# Nanobody designs against a bacterial ArsR family transcriptional regulator

The target is a bacterial ArsR family transcriptional regulator.

Target sequence: MMDRSQVEKISKALADETRLMIFEAISGKAEMNCGEIVELRGITPATVSHHLKILQEAGLIECHRSGQFVYSSALRNTIKEYTRALSRMARGGKSSSSRRVSMRGH

Starting nanobody, numbered sequentially along the chain: EVQLVESGGGLVQPGGSLRLSCVGSGRGLSKLNFGWYRQAPGQEPEFLARINPVSVANYADSVKGRFTISRDLAKSTVYLQMDYLKPEDTAVYYCNADNIFDGINAWGQGTQVTVSS

Backbone model:
């Protein structure tokens, strides 16, 4: 179960417009290399590397090196656990006796 | 700097269970990805499971549902719980820790798991 410290780490990683756009772009493909990300926003490779490090250390993406390039892919389980944790916090934790929830999710 | 020591391997009958431990030491352990791999003689290493810095796990299809990775941050230890073991699970099991952006890629020495009647 994801705790508050882990939720905070992920929230901080997502609290940047450029990093959100990078995460969204990576999530829309099976895998992206750093050159594709540079072209997406016209930002420098150093700036891309900085954002990827933050996303990886928050567990939102995984990265590997193949040849001279770093490739990134989204770790969808992290976002799934994060949204579940936020929902639990918004409901005040466990409450089995008063719950009447319209179930429509995404 | 980052050092990993595996333990918990041994001989077990088919259908049995084992829990492997990987104790880490060094700086920056909380920022590393940890994983378990195995290698049987004459085979290429096989990825099994990985746990990221926020303790979210992912698994190879071959072990999903039977193996569980977890961590205890206070003990700097990562575990692999292995259930319903089969003879084909026989291998040396390795723990790995990495952070590609800090140039860290550490491996333990391995622990033998043997599943036999």
């Amino acid at each position: 179960m994801m705790d508050r410290s882990q939720v905070e780490k992920i929230s901080k990683a997502l609290a940047d417009e450029t990093r959100l756009m990078i995460f969204e772009a990576i999530s829309g493909k099976a895998e992206m290399n750093c050159g594709e990300i540079v072209e997406l926003r016209g930002i420098t490779p150093a700036t891309v590397s900085h954002h990827l490090k933050i996303l990886q250390e928050a567990g939102l993406i995984e990265c590997h090196r193949s040849g001279q390039f770093v490739y990134s892919s989204a770790l969808r389980n992290t976002i799934k656990e994060y949204t579940r944790a936020l929902s639990r916090m918004a409901r005040g934790g466990k409450s089995s006796s008063s719950r009447r929830v319209s179930m429509r999710g995404h | 700097e980052v050092q990993l020591v595996e333990s918990g391997g041994g001989l077990v009958q088919p259908g049995g269970s084992l829990r492997l431990s990987c104790v880490g030491s060094g700086r920056g352990l909380s920022k590393l990805n940890f994983g378990w791999y195995r290698q049987a003689p004459g085979q290429e290493p096989e990825f099994l499971a990985r746990i990221n810095p926020v303790s979210v796990a992912n698994y190879a299809d071959s072990v999903k549902g039977r193996f569980t990775i977890s961590r205890d941050l206070a003990k700097s230890t990562v575990y692999l719980q292995m259930d319903y073991l089969k003879p084909e699970d026989t291998a040396v099991y390795y723990c790995n820790a990495d952070n590609i952006f800090d140039g860290i890629n550490a491996w333990g020495q391995g622990t033998q798991v043997t599943v036999s009647s």

All structures here are predicted, and every binding outcome is computed from them rather than measured.

## 1. N99M

This CDR3 mutant is predicted to bind worse than the starting design. The binder's Asn99 hydrogen-bonds to Gln56 and Glu57 on a target helix. Methionine cannot replace those amide bonds, which may be why the model no longer places the nanobody reliably. The starting design stays.

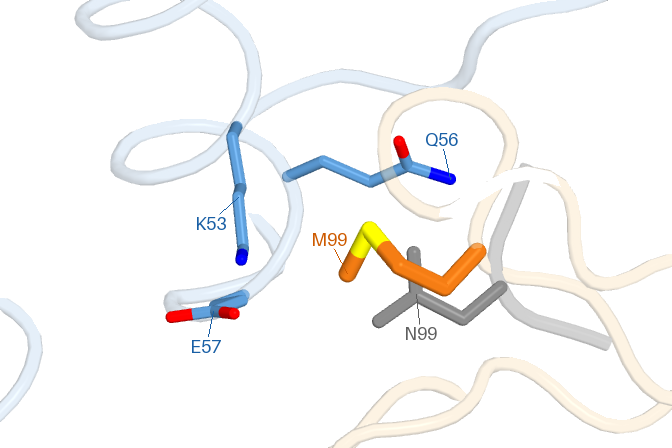
N99M beside the target's Lys53, Gln56 and Glu57, with the old side chain gray, the new one orange and target residues blue. The close-ups each come from a single predicted structure, whose polar contacts are dashed; a bond that most other predictions lack is treated as absent in the text.

## 2. A57W/F101Y

The pair is far inferior by the score and is dropped. In CDR2, Ala57 only grazes the target's Asn77, while Phe101 in CDR3 rests against the target's Leu52, Lys53, Gln56 and Cys63. The mutant has no dependable pose. Tryptophan's bulk or a tyrosine hydroxyl in a partly nonpolar site could be responsible.

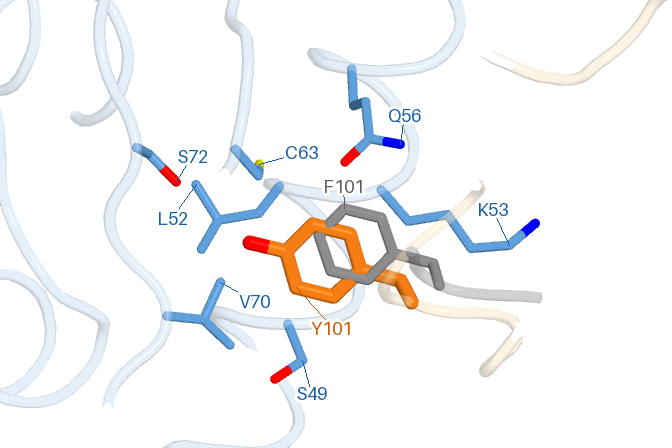
F101Y among the target's Leu52, Lys53, Gln56 and Cys63.

## 3. V54T/I100V/F101L

By the model, this mutant is much less likely to bind, so it is set aside. Val54 in CDR2 packs against the target's Gln6, Lys9, Ile10 and Ala58, and Ile100 in CDR3 against its His64, Arg65 and Val70. The replacements make the first contact more polar, shorten the second and remove the ring at binder position 101. No convincing complex emerges to separate their effects.

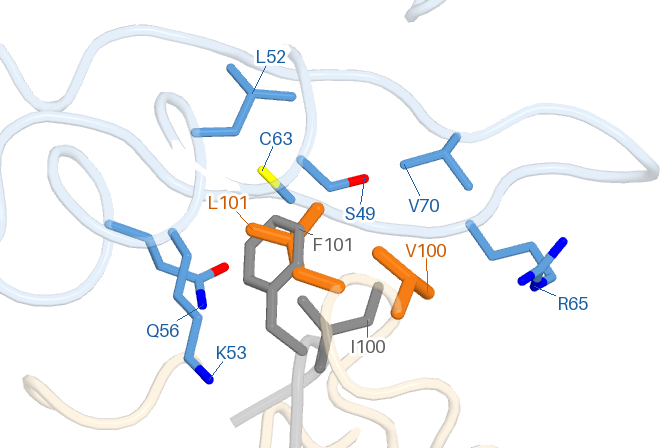
F101L and I100V near the target's Leu52, Cys63, Arg65 and Val70.

## 4. S30A/P53L/F101I

Predicted binding is far worse, and the starting design remains. Ser30 in CDR1 merely brushes the target's Lys9, whereas Pro53 in CDR2 leans on its Glu57. Losing proline may loosen the loop, and isoleucine lacks the flat face of the binder's Phe101. With the pose uncertain, both explanations are tentative.

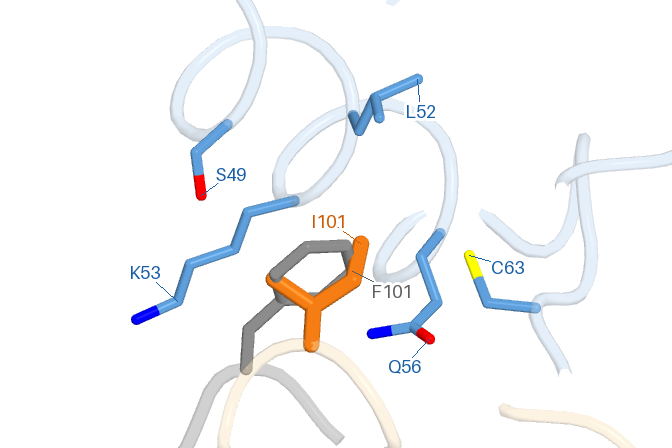
F101I beside the target's Leu52, Lys53, Gln56 and Cys63.

## 5. P53I/S55Q

This CDR2 mutant also falls far below the starting design by the score and is discarded. It gives up both the proline lying against the target's Glu57 and the serine hydrogen-bonded to its Gln6. The model cannot dock it with confidence, perhaps because this loop needs compact side chains or proline's backbone restraint.

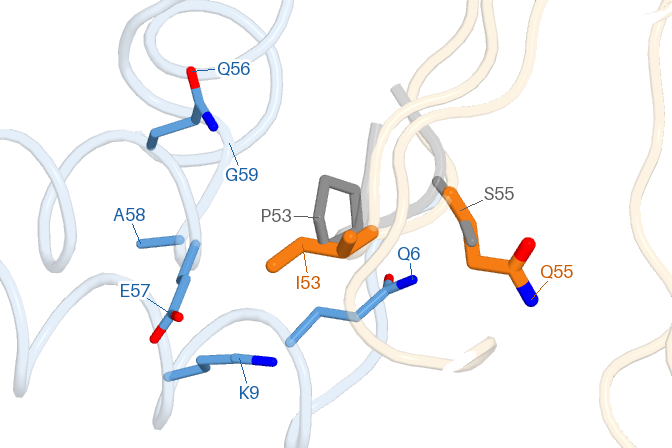
P53I and S55Q near the target's Gln6 and Glu57.

## 6. K31D/F101W

This mutant is predicted to bind better and becomes the best design so far. In CDR1, Asp31 still touches the target's Glu57, now a like charge, but gains a salt bridge to its Lys9. Trp101 keeps the phenylalanine's contacts, extends to the target's Ser49 and Val70, and hydrogen-bonds to its Gln56. The binder's Ile100 loses touch with the target's Arg65.

The larger ring plausibly fills the space between helix and strands more completely, although the gain belongs to the pair.

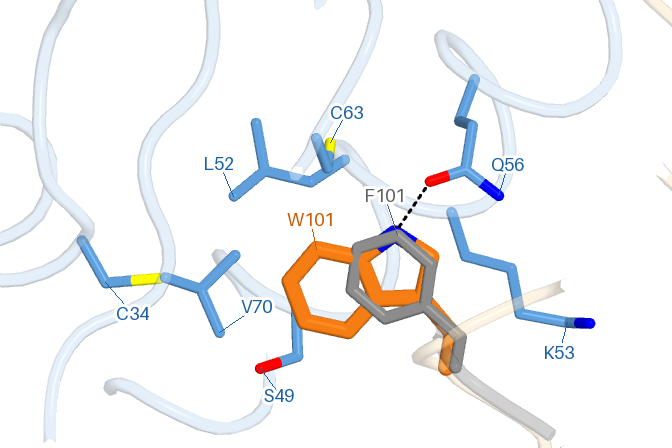
F101W among the target's Ser49, Leu52, Lys53, Gln56, Cys63 and Val70.

## 7. N52S/V56Y/W101M

The model rates this mutant much less likely to bind than the best design so far, and it is not kept. In CDR2, Asn52 hydrogen-bonds to the target's Gly59 backbone and Thr78, while Val56 sits against its Asn77 and Thr78. Serine may be too short, tyrosine too large, and methionine a poor substitute for the binder's Trp101. No trustworthy pose shows which matters most.

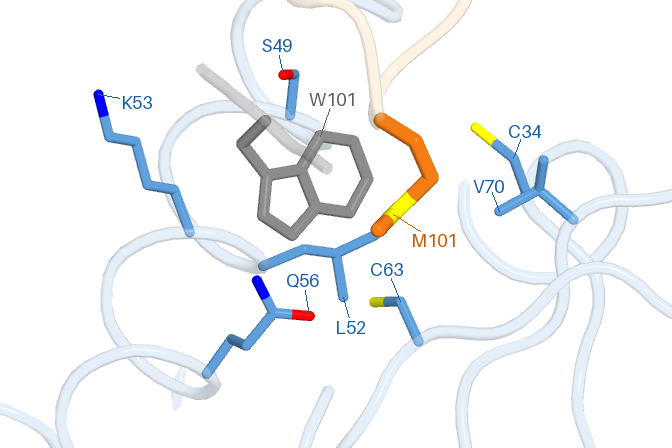
W101M among the target's Cys34, Ser49, Leu52, Gln56 and Val70.

## 8. V54I

This single replacement is far inferior by the score, so valine stays. In the best design so far, the binder's Val54 nestles among the target's Met2, Gln6, Ile10 and Ala58. Isoleucine has the same chemistry with just one more carbon, yet the model loses the pose. The site appears to demand a close match in shape.

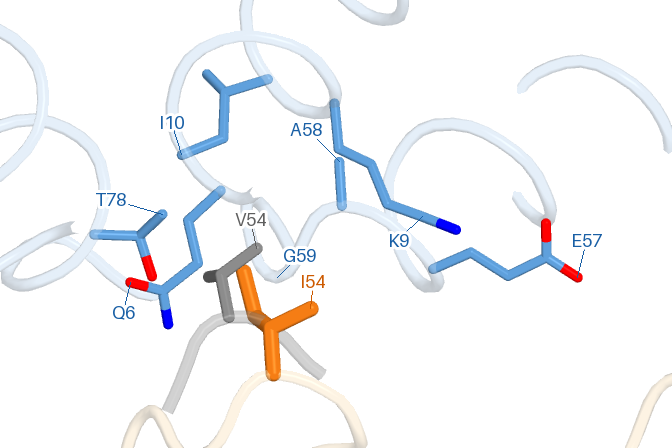
V54I near the target's Gln6, Ile10 and Ala58.

## 9. D31I/V54Y

The mutant is predicted to bind far worse and goes no further. Isoleucine cannot form the salt bridge from binder position 31 to the target's Lys9, and tyrosine brings a large ring to the snug site by its Ile10 and Ala58. No reliable placement is found. Crowding there would fit the V54I result, though either replacement could contribute.

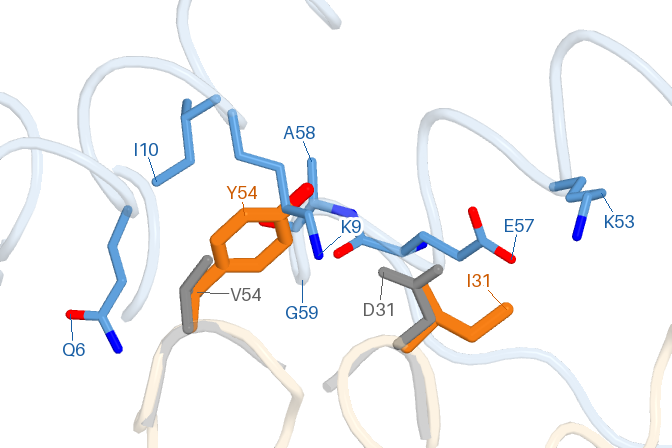
V54Y and D31I near the target's Lys9, Ile10, Glu57 and Ala58, with the mutant laid onto the earlier design's pose.

## 10. N99M

On the K31D/F101W background, this replacement is again inferior by the score, and asparagine is retained. This time there is a pose: the binder's Met99 lies against the target's Gln56 and Glu57 without hydrogen-bonding to them. The binder's Asp102 gains packing on the target's Lys53, while Trp101 stops packing on the target's Gln56. In this setting, the new contacts apparently do not repay the losses.

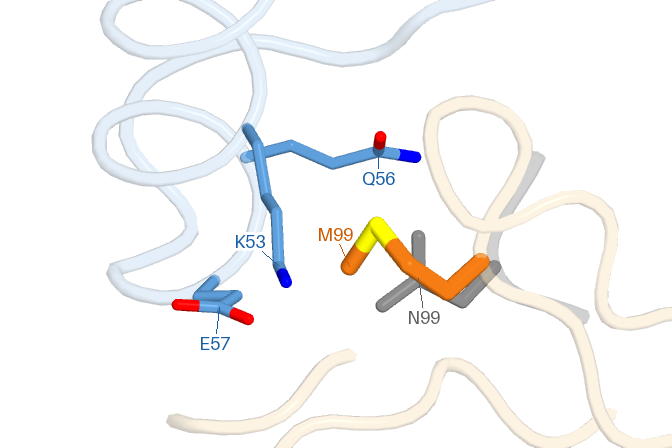
N99M against the target's Lys53, Gln56 and Glu57.

## 11. R50L

Leucine at this CDR2 position makes the nanobody more likely to bind, by the model, and the mutant becomes the best design so far. Arg50 only skims the target's Glu62, and Leu50 only skims its Leu75. Elsewhere, the binder's Ala57 backbone and Asn58 gain hydrogen bonds to the target's Asn77. Bonds from binder Ser55 to target Gln6, and from binder Asn99 and Trp101 to target Gln56, disappear.

Leucine's own contact hardly explains the gain. Removing a long, charged side chain may let CDR2 settle differently.

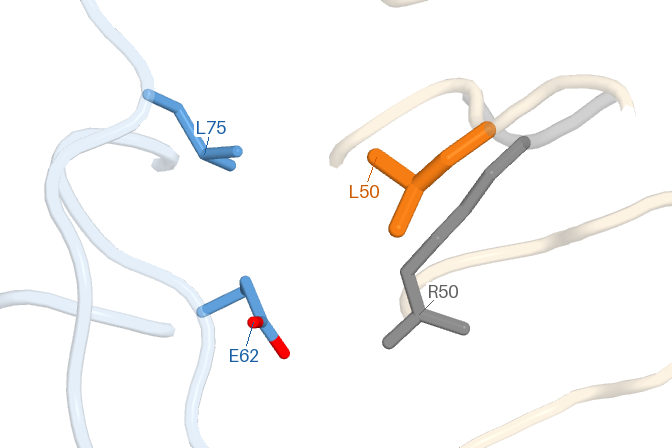
R50L near the target's Glu62 and Leu75.

## 12. D31I/D102F

This pair is predicted to bind worse and is left behind. The binder loses the salt bridges from Asp31 to the target's Lys9 and from Asp102, in CDR3, to its Lys53. Ile31 and Phe102 make only glancing contact with the target's Glu57 and Lys53, respectively.

The binder's Asn58 trades its bond to target Asn77 for packing on Leu75. Binder Asn99 loses its bond to target Glu57, and binder Trp101 its packing on target Gln56. Greasy side chains seem to offer little on this charged surface, even though they remove the like charges beside Glu57.

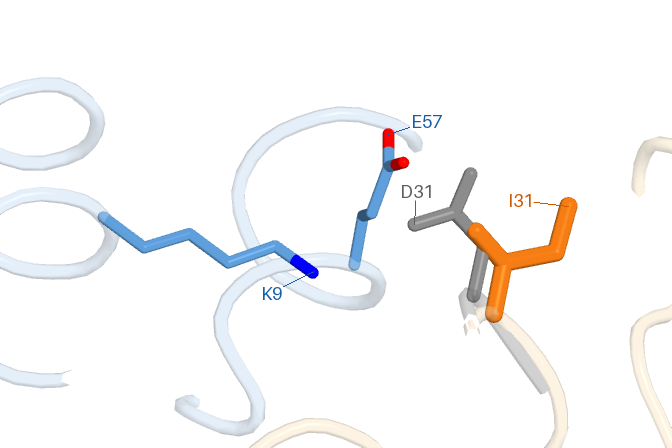
D31I near the target's Lys9 and Glu57.

## 13. P53N/N58W

By the score, this CDR2 mutant is far inferior, and the best design so far stands. It removes the proline against the target's Glu57 and puts a bulky ring in place of the asparagine bonded to its Asn77. The pose becomes uncertain. Every replacement of the binder's Pro53 up to here has fared badly, but always alongside other changes.

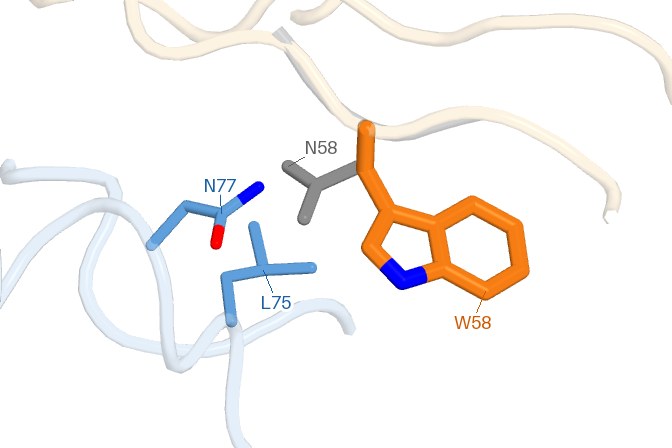
N58W near the target's Leu75 and Asn77, with the mutant laid onto the earlier design's pose.

## 14. D31T/I100V

Predicted binding is better, making this the best design so far. The binder's Thr31 gives up the salt bridge to the target's Lys9 but touches its Glu57 without charge repulsion. The smaller Val100 keeps contact with the target's Cys63 and Val70 while releasing its His64, and the binder's Asn99 regains its bond to target Gln56.

Relieved repulsion or an easier CDR3 fit could explain the gain. The Lys9 salt bridge is evidently dispensable in this model.

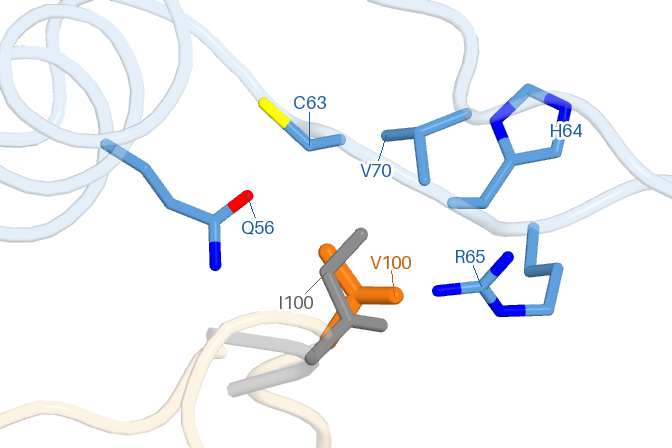
I100V beside the target's Cys63, His64 and Val70.

## 15. N33S/D98N/N99M

This mutant is superior by the score and takes over as the best design so far. Asn33 in CDR1 and Asp98 in CDR3 scarcely reach the target. Their replacements, Ser33 and Asn98, both hydrogen-bond to Glu62 on a target strand, and Asn98 also bonds to the target's Cys63 backbone. Met99 again swaps hydrogen bonds for packing on the target's Gln56 and Glu57.

The binder's Leu50 now packs against target Glu62, and its Asn52 against target Leu75. Its Trp101 exchanges packing on target Gln56 for a hydrogen bond.

Turning an acid into a neutral donor should suit the neighborhood of Glu62. Since N99M alone was unfavorable twice, the new bonds may outweigh its cost or change its setting. No replacement can be credited individually.

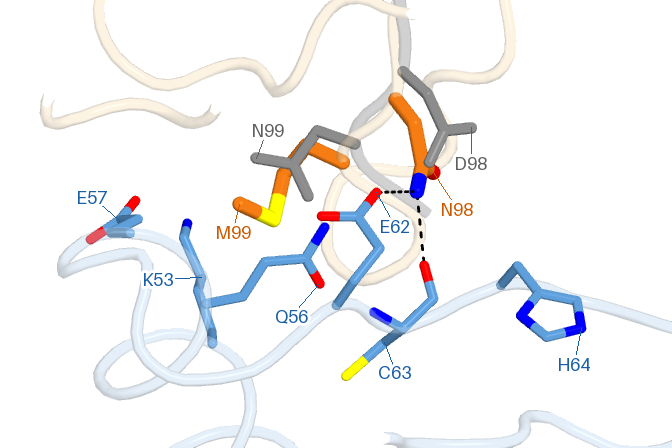
N99M and D98N near the target's Gln56, Glu57, Glu62 and Cys63.

## 16. T31D/N105D

The mutant is about as likely to bind as the best design so far, by the model, and is not adopted. The binder's Thr31 now only grazes the target's Glu57. Aspartate restores both the salt bridge to the target's Lys9 and the like charge near Glu57, and these may roughly cancel. CDR3 position 105 makes no consistent contact with either side chain.

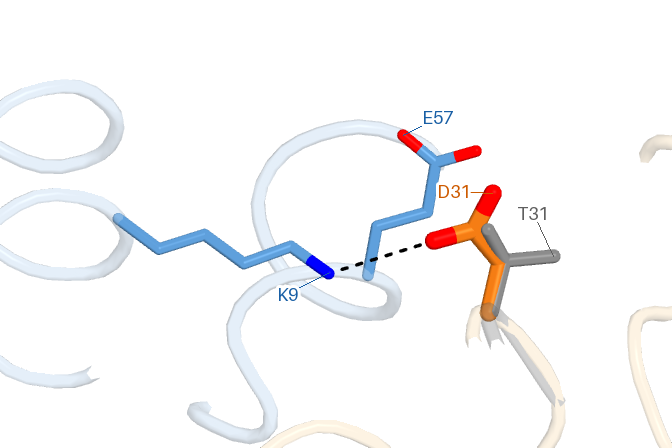
T31D near the target's Lys9 and Glu57.

## 17. S33R/W101S

The model predicts far worse binding, and neither replacement is kept. The binder's Ser33 bonds to the target's Glu62, while Trp101 spans the target's Cys34, Ser49, Leu52, Lys53, Cys63 and Val70 and bonds to its Gln56. Serine would leave that broad site largely empty, and arginine may be too long despite complementing Glu62 in charge. The mutant yields no credible pose to distinguish these possibilities.

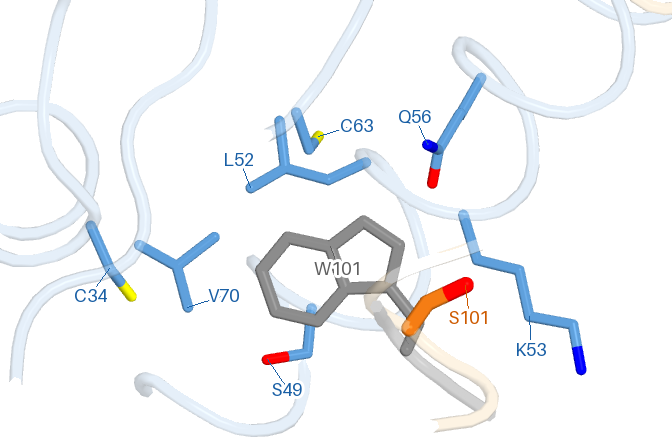
W101S among the target's Cys34, Ser49, Leu52, Lys53, Cys63 and Val70.

## 18. N52Q

This conservative replacement is much less likely to bind, by the model, so asparagine stays. The binder's Gln52 still packs against the target's Gly59 and Leu75, but the hydrogen bonds to the Gly59 backbone and Thr78 are gone. The binder's Pro53 also loses contact with target Glu57. An extra methylene probably carries the amide out of register with its partners.

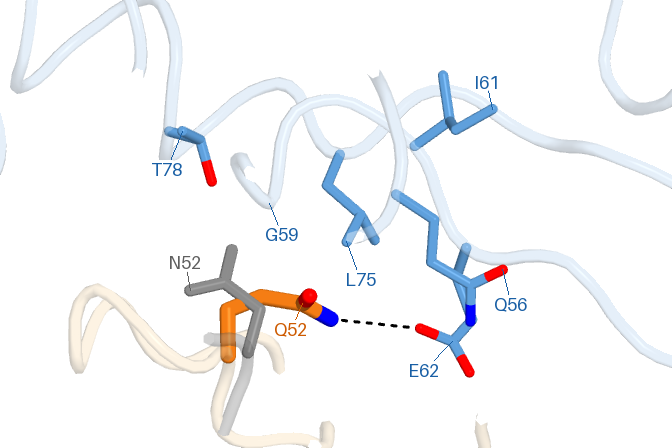
N52Q near the target's Gly59, Leu75 and Thr78.

## The best design and what the target wants

The best design overall is mutant 15, which differs from the start by K31T/N33S/R50L/D98N/N99M/I100V/F101W. It is predicted to bind far better than the starting nanobody, with a confidently modelled interface.

Final sequence: EVQLVESGGGLVQPGGSLRLSCVGSGRGLSTLSFGWYRQAPGQEPEFLALINPVSVANYADSVKGRFTISRDLAKSTVYLQMDYLKPEDTAVYYCNANMVWDGINAWGQGTQVTVSS

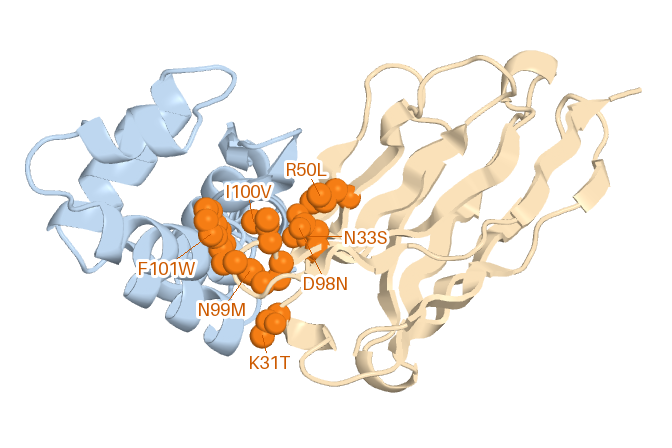
The whole final complex, with the target pale blue, the binder pale orange and side chains that differ from the start shown as orange spheres.

The predictions favor an interface carried by CDR2 and CDR3. In CDR2, the clearest preferences are Asn52, bridging the target's Gly59 backbone and Thr78, and Val54, fitted against its Gln6, Ile10 and Ala58. Lengthening either by one carbon is heavily penalized. Leucine is preferred to arginine at binder position 50. Pro53 and the stretch from Val56 to Asn58, which meets the target's Asn77, look worth preserving, though they were changed only in combinations.

In CDR3, the model favors tryptophan at 101, covering the site around the target's Leu52, Cys63 and Val70, with a compact nonpolar neighbor at 100. It also favors neutral donors at binder positions 33 and 98 facing the target's Glu62, and Asp102 paired with its Lys53. These preferences all come from combined replacements. Binder position 31 accepts threonine or aspartate, while methionine at 99 is supported only together with Ser33 and Asn98.

The predictions argue against crowding binder positions 52 and 54, removing the aromatic ring at 101, or replacing the aspartates facing the target's lysines with hydrophobic residues.